Scientist: The target is a blue (type 1) copper domain-containing protein from Xanthomonadales.

Target sequence: MPFPSARIALFACALACSGGSGGALAAVHVVTANPDMTFTPATLTIHQYDIVRFVNGGGLHNVRADDGSFVCALDCNLHTAPSAQPWQVSRQFNRLGTLGYYCEQHGDTSSGMRGTIIVIDRVFVDGFDSAGD

Starting binder sequence: MTELDRLAAVVVENLFRQRGADMSFIIPKDEDGNPYAIVQLTFKDGSVYRYIYKINDDDTLKLKSKVRIQ

Backbone model:
């Protein structure tokens, strides 16, 4: 019989985890699209399950992943065309690895207005949850 | 930590989805200036759902709308 609540990744954590953390909040990282056709920071390293908030700081922009896994502007689904509105959209990143992205107006998969997100495994360090600050 | 950052973490904590669903969201303000959340989940089968949540003062979420959009 399946255990919906006993998957209790939380409960298993209580059995196998150190007692150092009562729960860590996902960290929020901001990437700003700029009027000078850059993303700031150009390379961002985050932990698995962290949030990136993409912010249009000026200009006609969106963000498109090199692998097609997302396209965002006003949202990340129906309203993804480059927009000059001061949009902000957040996305949780679960898949480990390095992901390039670009603004479709000012870049492509190999040049122009580009950025990189590096997602690394979430690791507890002695007595701290290093991912949540 | 900004209030928007804190609310983003509140949304993720309340809606934790680990089984391959992708989550994106915005936290707009209503007519009275109160923040709320519009959340989109994309599931492995390609279906996409939009949820609108009220964010209560105790940092819980109350579902106000659920619509399949794809």
């Amino acid at each position: 019989m399946p255990f919906p609540s006993a998957r209790i990744a939380l409960f298993a954590c209580a059995l196998a985890c150190s007692g150092g953390s009562g729960g860590a909040l996902a960290a929020v990282h901001v990437v700003t699209a700029n009027p000078d056709m850059t993303f700031t920071p150009a390379t961002l390293t985050i932990h698995q399950y962290d949030i990136v908030r993409f912010v249009n700081g000026g200009g006609l922009h969106n963000v498109r992943a090199d692998d097609g896994s997302f396209v965002c502007a006003l949202d990340c689904n129906l309203h993804t065309a480059p927009s000059a509105q001061p949009w902000q959209v957040s996305r949780q990143f679960n898949r480990l690895g390095t992901l390039g992205y670009y603004c479709e107006q000012h870049g492509d998969t190999s040049s122009g207005m580009r950025g990189t997100i590096i997602v690394i495994d979430r690791v507890f360090v002695d007595g701290f949850d290093s991912a949540g600050d | 930590m900004t209030e928007l950052d804190r609310l983003a973490a509140v949304v993720v904590e309340n809606l934790f989805r680990q089984r391959g669903a992708d989550m994106s969201f915005i936290i707009p303000k209503d007519e009275d200036g109160n923040p709320y959340a519009i959340v989109q989940l994309t599931f492995k089968d390609g279906s996409v759902y939009r949820y609108i949540y009220k964010i209560n003062d105790d940092d819980t979420l109350k579902l106000k709308s659920k619509v399949r959009i794809q």

Colleague: All the structures and binding outcomes we discuss come from computation, not from measurement.

Scientist: The first trial is Asp5Val, in the binder's first helix. The aspartate rests against target Val28 and forms a salt bridge with target Arg53. What happens?

Colleague: Valine is predicted to weaken binding, so the starting design remains the incumbent. The variant cannot be placed reliably on the target, leaving its contacts unknown. A plausible cost is that valine offers Arg53 no polar partner.

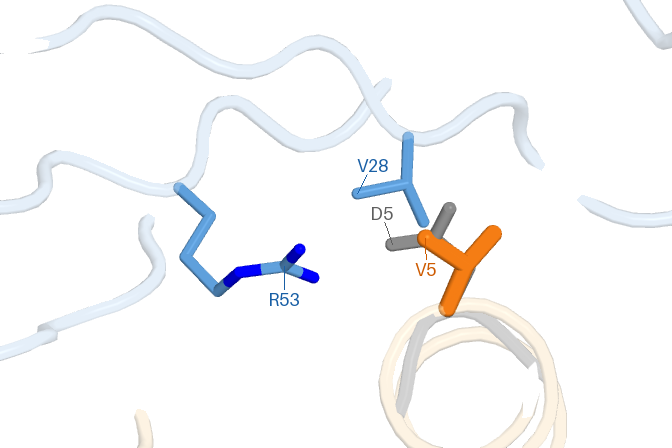
Asp5Val laid onto the earlier pose near target Val28 and Arg53, with the old side chain gray, the new one orange and target residues blue. Dashes in these pictures mark polar contacts in a single prediction; the text follows the consensus of the predictions, so the two can differ.

Scientist: What about Ala9Ile with Gln40Ile? Binder Ala9, in the first helix, touches target Leu25, while Gln40, in the binder's second strand, hydrogen-bonds to target Asn77.

Colleague: Together they are predicted to strengthen binding greatly, and both carry forward. The binder repositions, with Ile9 against target Val28 and Ile40 against Asn77. Binder Arg19 now meets target Tyr49, and binder Ser24 hydrogen-bonds to target Arg91. Added hydrophobic packing may help, but neither mutation can be credited alone.

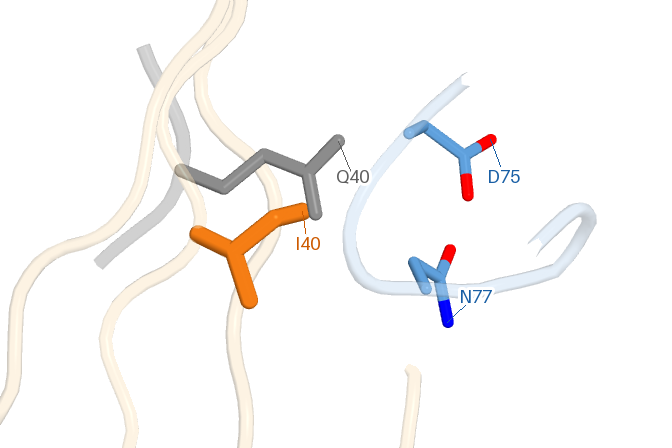
Gln40Ile with target Asp75 and Asn77.

Scientist: Arg19Leu changes the binder loop residue lying against target Tyr49. How does it fare?

Colleague: The prediction is weaker binding, so the incumbent stays. The pose moves, and leucine finds no lasting target contact. Perhaps a branched hydrophobic side chain suits this loop poorly.

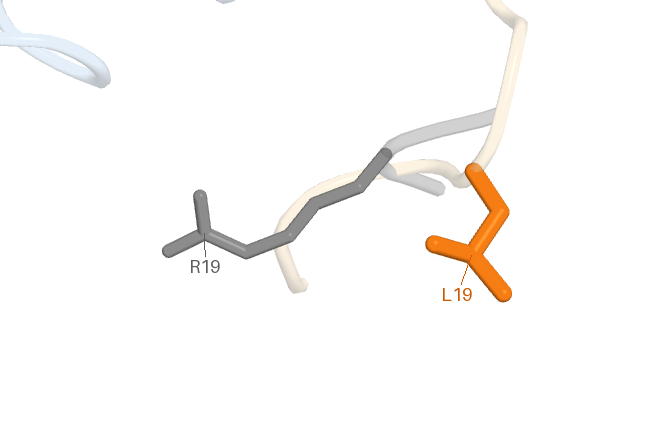
Arg19Leu, with the old binder laid onto the new pose and no target residue close enough to draw.

Scientist: Met23Gln is in the binder's first strand, where the methionine's backbone hydrogen-bonds to that of target Gln92. What does it do?

Colleague: It is predicted to weaken binding sharply and is dropped. Glutamine keeps the backbone bond and adds a hydrogen bond to Gln92, but the binder shifts and its Arg19 leaves target Tyr49. Methionine's nonpolar character may help seat the strand in a way the added bond cannot replace.

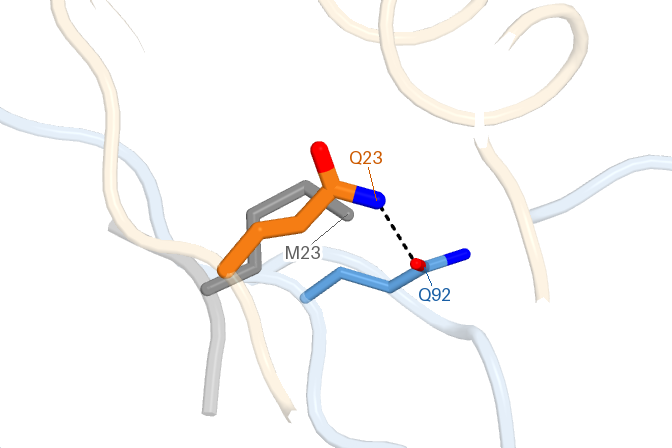
Met23Gln with target Gln92, the old binder laid onto the new pose.

Scientist: And Arg19Gly, which removes the binder side chain touching target Tyr49?

Colleague: Predicted binding is about the same, and the incumbent keeps arginine. Glycine has no stable target contact, so the Tyr49 packing seems dispensable. That suggests leucine's penalty comes from something it introduces, rather than from losing arginine.

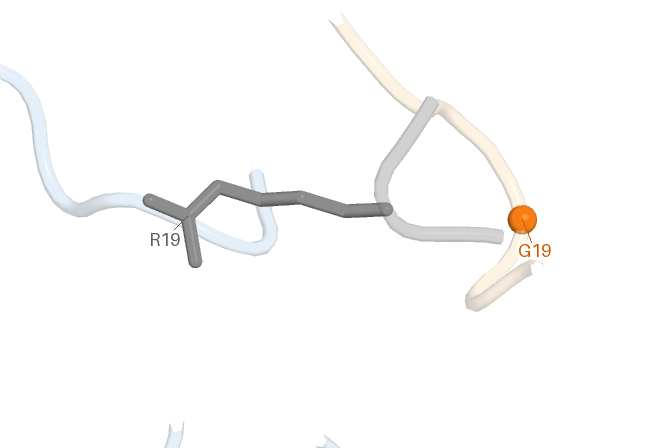
Arg19Gly, with the old binder laid onto the new pose and no target residue within drawing range.

Scientist: Gln18Phe alters a binder loop residue with no persistent target contact. What is the result?

Colleague: This mutation is predicted to strengthen binding, and it joins the incumbent. Phenylalanine makes no persistent contact either, so the contacts don't explain the gain.

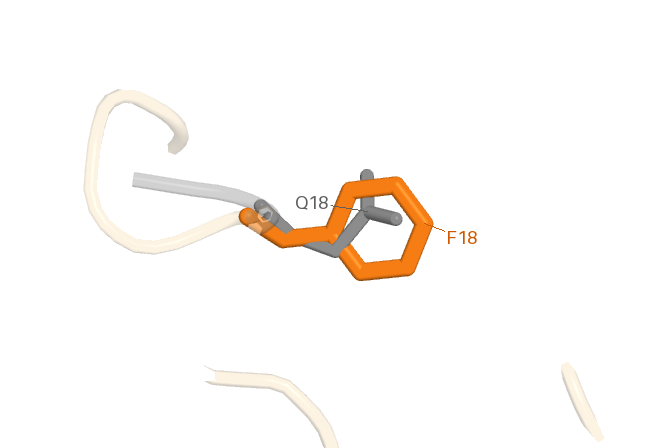
Gln18Phe, with no target residue near enough to show.

Scientist: Back in the binder's helix, Asp5Leu replaces the aspartate that touches target Val28 and pairs with target Arg53. How does that compare?

Colleague: Binding is predicted to weaken greatly, so aspartate stays. Leucine still reaches Val28, but the salt bridge is gone, the pose changes and binder Leu4 loses its packing against Arg53. As with valine, a nonpolar group beside that charged arginine is the likely problem.

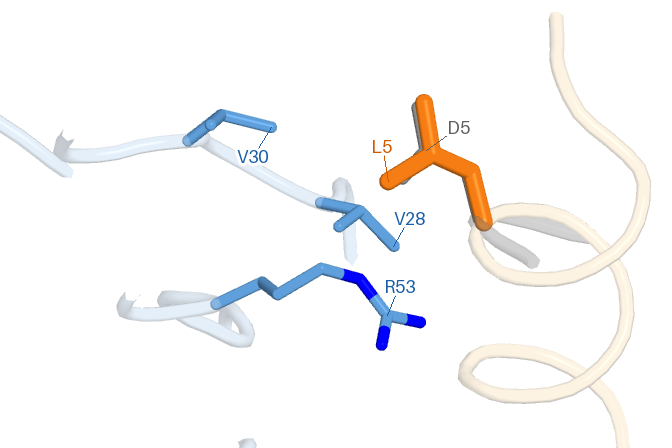
Asp5Leu with target Val28, Val30 and Arg53.

Scientist: In the incumbent, binder Arg19 contacts target Tyr49 and has a backbone hydrogen bond with target Asn94. What does Arg19His do?

Colleague: It leaves predicted binding essentially unchanged and isn't adopted. Histidine preserves both interactions in a shifted pose, another sign that arginine itself isn't needed.

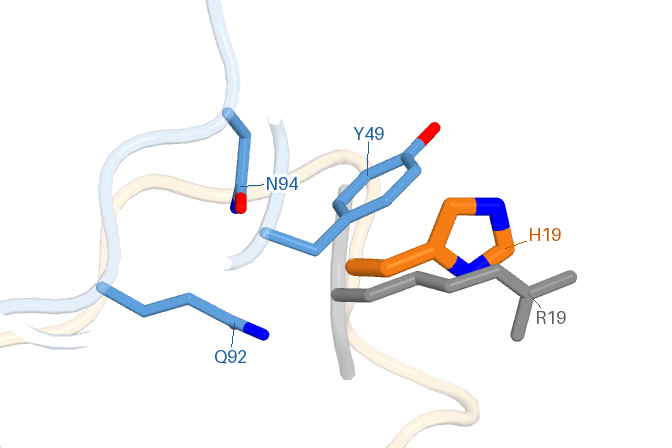
Arg19His with target Tyr49, Gln92 and Asn94.

Scientist: How about Met23Glu, where the binder's strand pairs with the backbone of target Gln92?

Colleague: Glutamate is predicted to weaken binding severely, and methionine stays. The binder moves, though the backbone bond survives. Since neutral glutamine also fares badly, losing the hydrophobic side chain is a likelier cause than charge alone, although the contacts don't show what that side chain does.

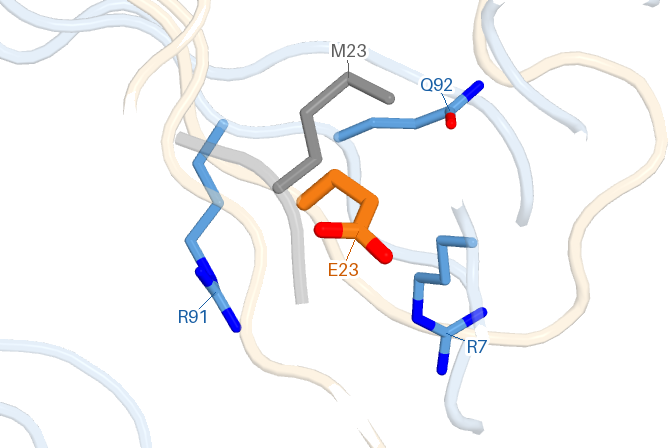
Met23Glu with target Arg7, Arg91 and Gln92, the old binder laid onto the new pose.

Scientist: Asp5Ser puts a small hydroxyl side chain where the binder's aspartate meets target Val28 and Arg53. What follows?

Colleague: Little change in binding is predicted, so the incumbent stands. Serine touches Val28 and hydrogen-bonds to Arg53, which also gains a hydrogen bond from binder Thr2. Set beside valine and leucine, this suggests that Arg53 needs a polar partner, though not necessarily a charged one.

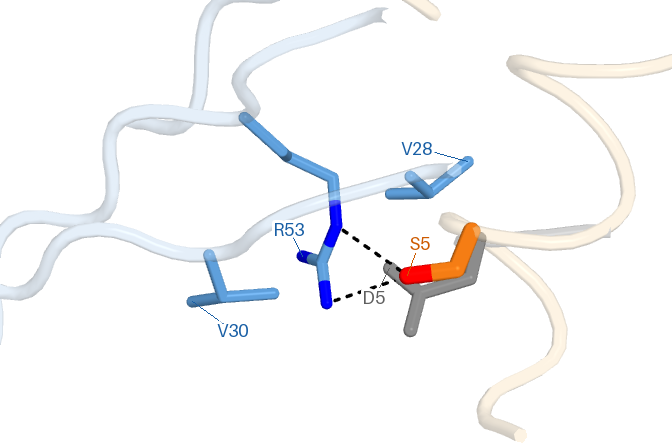
Asp5Ser with target Val28, Val30 and Arg53, the old binder laid onto the new pose.

Scientist: Asp22Glu lengthens an acid in the binder's first strand that forms a salt bridge with target Arg91. Does that matter?

Colleague: Predicted binding holds level, and aspartate is retained. In an altered pose, glutamate pairs with both Arg91 and target Arg95. Either acid appears to suit this positively charged patch.

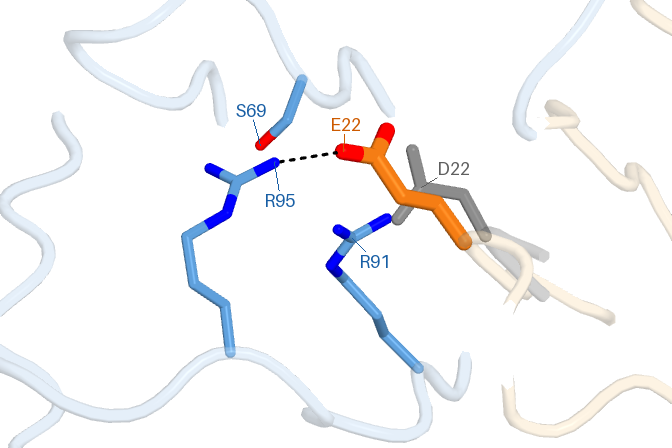
Asp22Glu with target Ser69, Arg91 and Arg95.

Scientist: Along that strand, binder Phe25 lies against target Ser90, and their backbones hydrogen-bond. What comes of Phe25Met?

Colleague: It is predicted neither to strengthen nor to weaken binding appreciably, so phenylalanine stays. Methionine keeps both interactions. As the pose adjusts, binder Leu4 gains packing against target Gln88, and binder Asp5 against target Arg53. An aromatic ring seems unnecessary here.

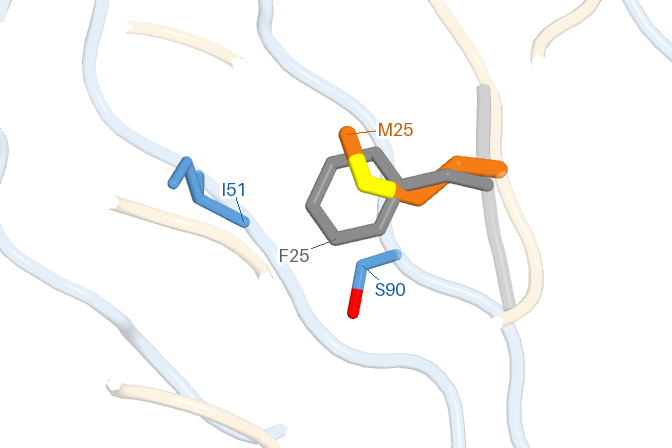
Phe25Met with target Ile51 and Ser90.

Scientist: Lys62Glu reverses a charge in the binder's fourth strand, at a site without steady target contact. Any effect?

Colleague: Binding is expected to stay much the same, and the incumbent is kept. Glutamate doesn't engage the target either, which probably explains the indifference.

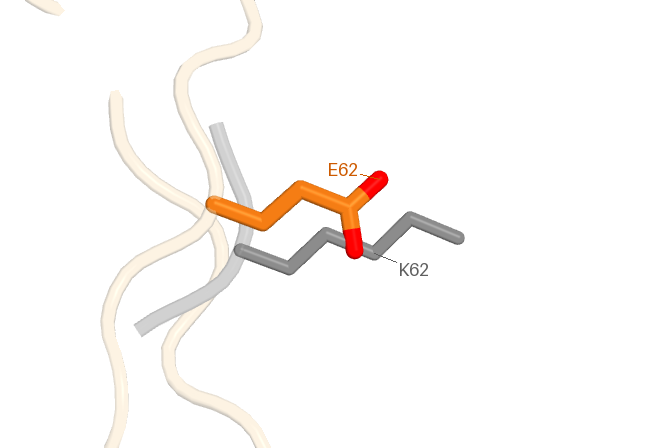
Lys62Glu, with no target residue close enough to draw.

Scientist: Binder Ala21, in a loop, has a backbone hydrogen bond with target Asn94. What happens with Ala21Gln?

Colleague: The modelled binding is comparable, so alanine remains. Glutamine keeps the bond, as one might expect of a backbone interaction. The binder shifts, its Ser24 settling against target Arg91 while its Arg19 loses the bond to Asn94, and those changes may offset each other.

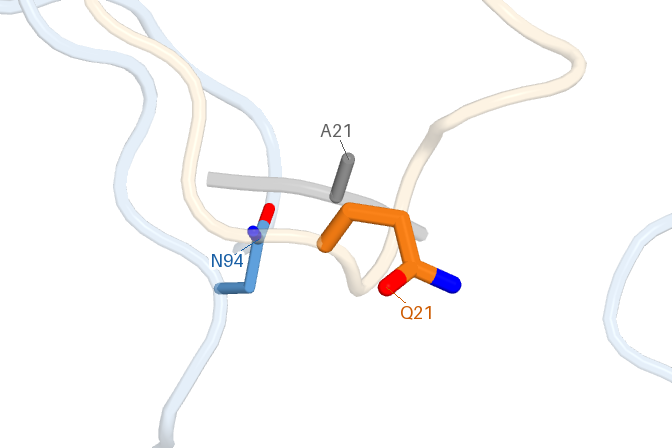
Ala21Gln with target Asn94.

Scientist: Val12Met is in the binder's helix, where valine nestles against target Ile51 and Gln92. How does it do?

Colleague: Methionine is predicted to weaken binding and is set aside. It keeps Ile51 but trades Gln92 for target Ala26, while the pose shifts and binder Ser24 gains packing against target Arg91. The longer side chain may fit this spot less well than compact valine.

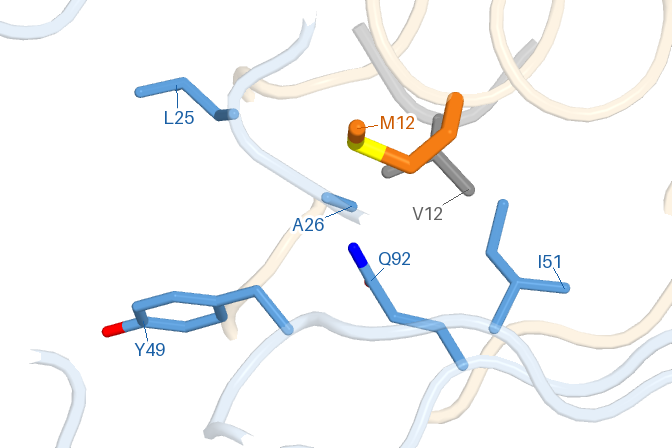
Val12Met with target Leu25, Ala26, Tyr49, Ile51 and Gln92.

Scientist: Phe16Arg replaces a binder loop residue that leans on target Leu25. What is the verdict?

Colleague: Binding is predicted to strengthen, making this the new incumbent. The pose changes, and arginine only grazes target Ala24, which doesn't account for the gain. A charged side chain might suit a partly exposed loop, but that is conjecture.

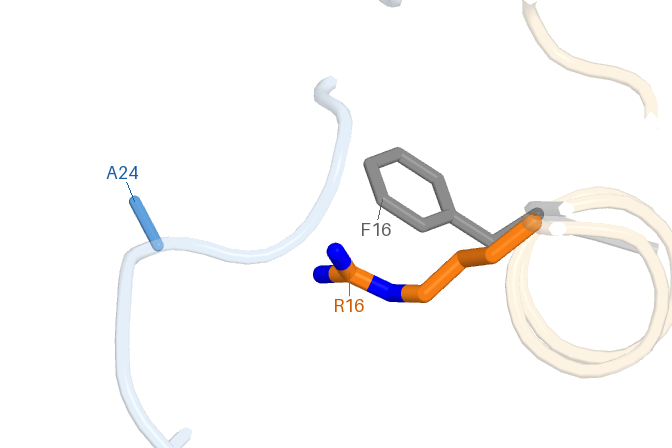
Phe16Arg with target Ala24, the old binder laid onto the new pose.

Scientist: Val12Leu and Glu13Trp come together in the binder's helix. The valine contacts target Ile51 and Gln92, and the glutamate target Leu25. What do they do?

Colleague: The pair is predicted to weaken binding substantially, and neither is kept. Leucine retains valine's partners and adds target Ala26, while tryptophan meets target Phe3. In the shifted pose, binder Ser24 and Phe25 gain packing against target Arg91 and Ile51, respectively. However, binder Asp22 loses its packing with target Arg91, binder Ile26 with target Asp75, and binder Ile40 with target Cys76. Extra bulk on the helix may unseat the strands, though the two mutations' effects can't be separated.

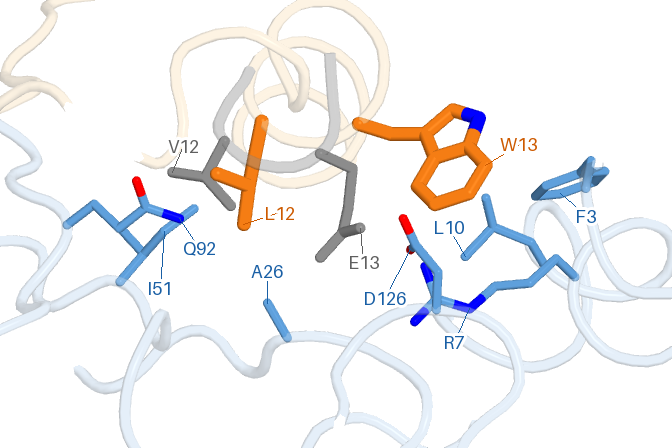
Val12Leu and Glu13Trp with target residues including Phe3, Ala26, Ile51 and Gln92.

Scientist: What about Glu13Gln with Arg50Leu? Binder Glu13 touches target Leu25, and Arg50, in the binder's third strand, hydrogen-bonds to target Asn77.

Colleague: No clear difference in binding is predicted, so the incumbent holds. With the binder repositioned, glutamine just brushes target Ala24 and Asp133, and leucine rests against Asn77. Packing may substitute for the hydrogen bond, or the mutations may have opposing effects.

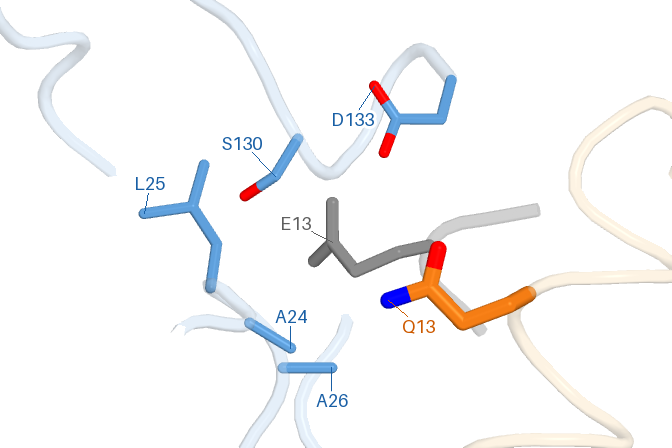
Glu13Gln with target Ala24, Leu25, Ala26, Ser130 and Asp133.

Scientist: Lys62Thr and Gln70Asn change two residues in the binder's fourth strand, neither in regular contact with the target. How do they compare?

Colleague: They leave predicted binding about where it is and aren't carried forward. Neither replacement engages the target, so these sites probably lie outside the interface.

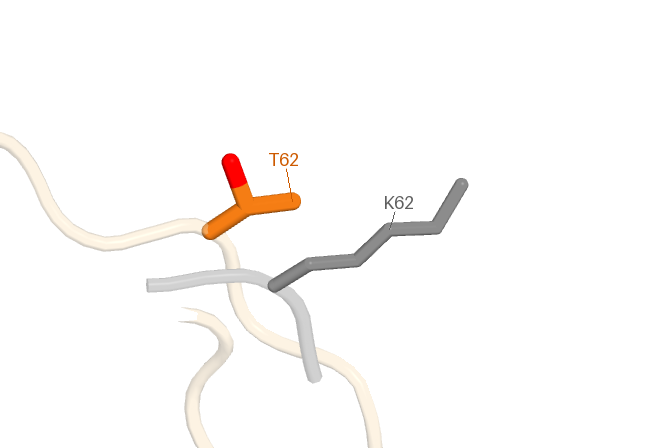
Lys62Thr, with no target residue near enough to show.

Scientist: Which design is best overall?

Colleague: The one carrying Ala9Ile, Phe16Arg, Gln18Phe and Gln40Ile. It is predicted to bind far more strongly than the starting design, and its interface is modelled with confidence.

Final binder sequence: MTELDRLAIVVVENLRRFRGADMSFIIPKDEDGNPYAIVILTFKDGSVYRYIYKINDDDTLKLKSKVRIQ

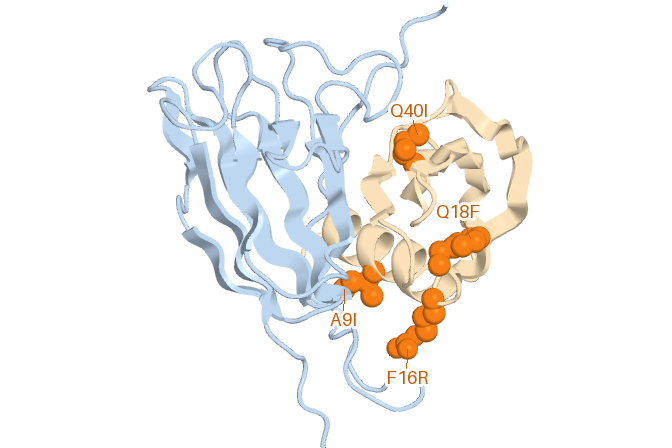
The whole final complex, with the target pale blue, the binder pale orange and side chains that differ from the start as orange spheres.

Scientist: So what does this target want from a binder?

Colleague: The predictions favor a strand and a helix working together. In the strand, binder positions 23 and 25 pair with the backbones of target Gln92 and Ser90. Position 23 prefers methionine, 25 accepts phenylalanine or methionine, and either acid at 22 complements target Arg91 and Arg95.

In the helix, binder position 5 favors a small polar partner for target Arg53, and 12 favors compact valine against target Ile51. Isoleucines at binder positions 9 and 40 are favored as a pair, the first covering target Leu25 and Val28, the second target Cys76 and Asn77. Binder Arg16 and Phe18 each strengthen predicted binding, for reasons the contacts leave open.

On the binder, the predictions argue against valine or leucine at 5, leucine at 19, glutamine or glutamate at 23, and added bulk at 12, whether alone or with tryptophan at 13. They favor keeping both helix and strand seated over gaining any single new contact.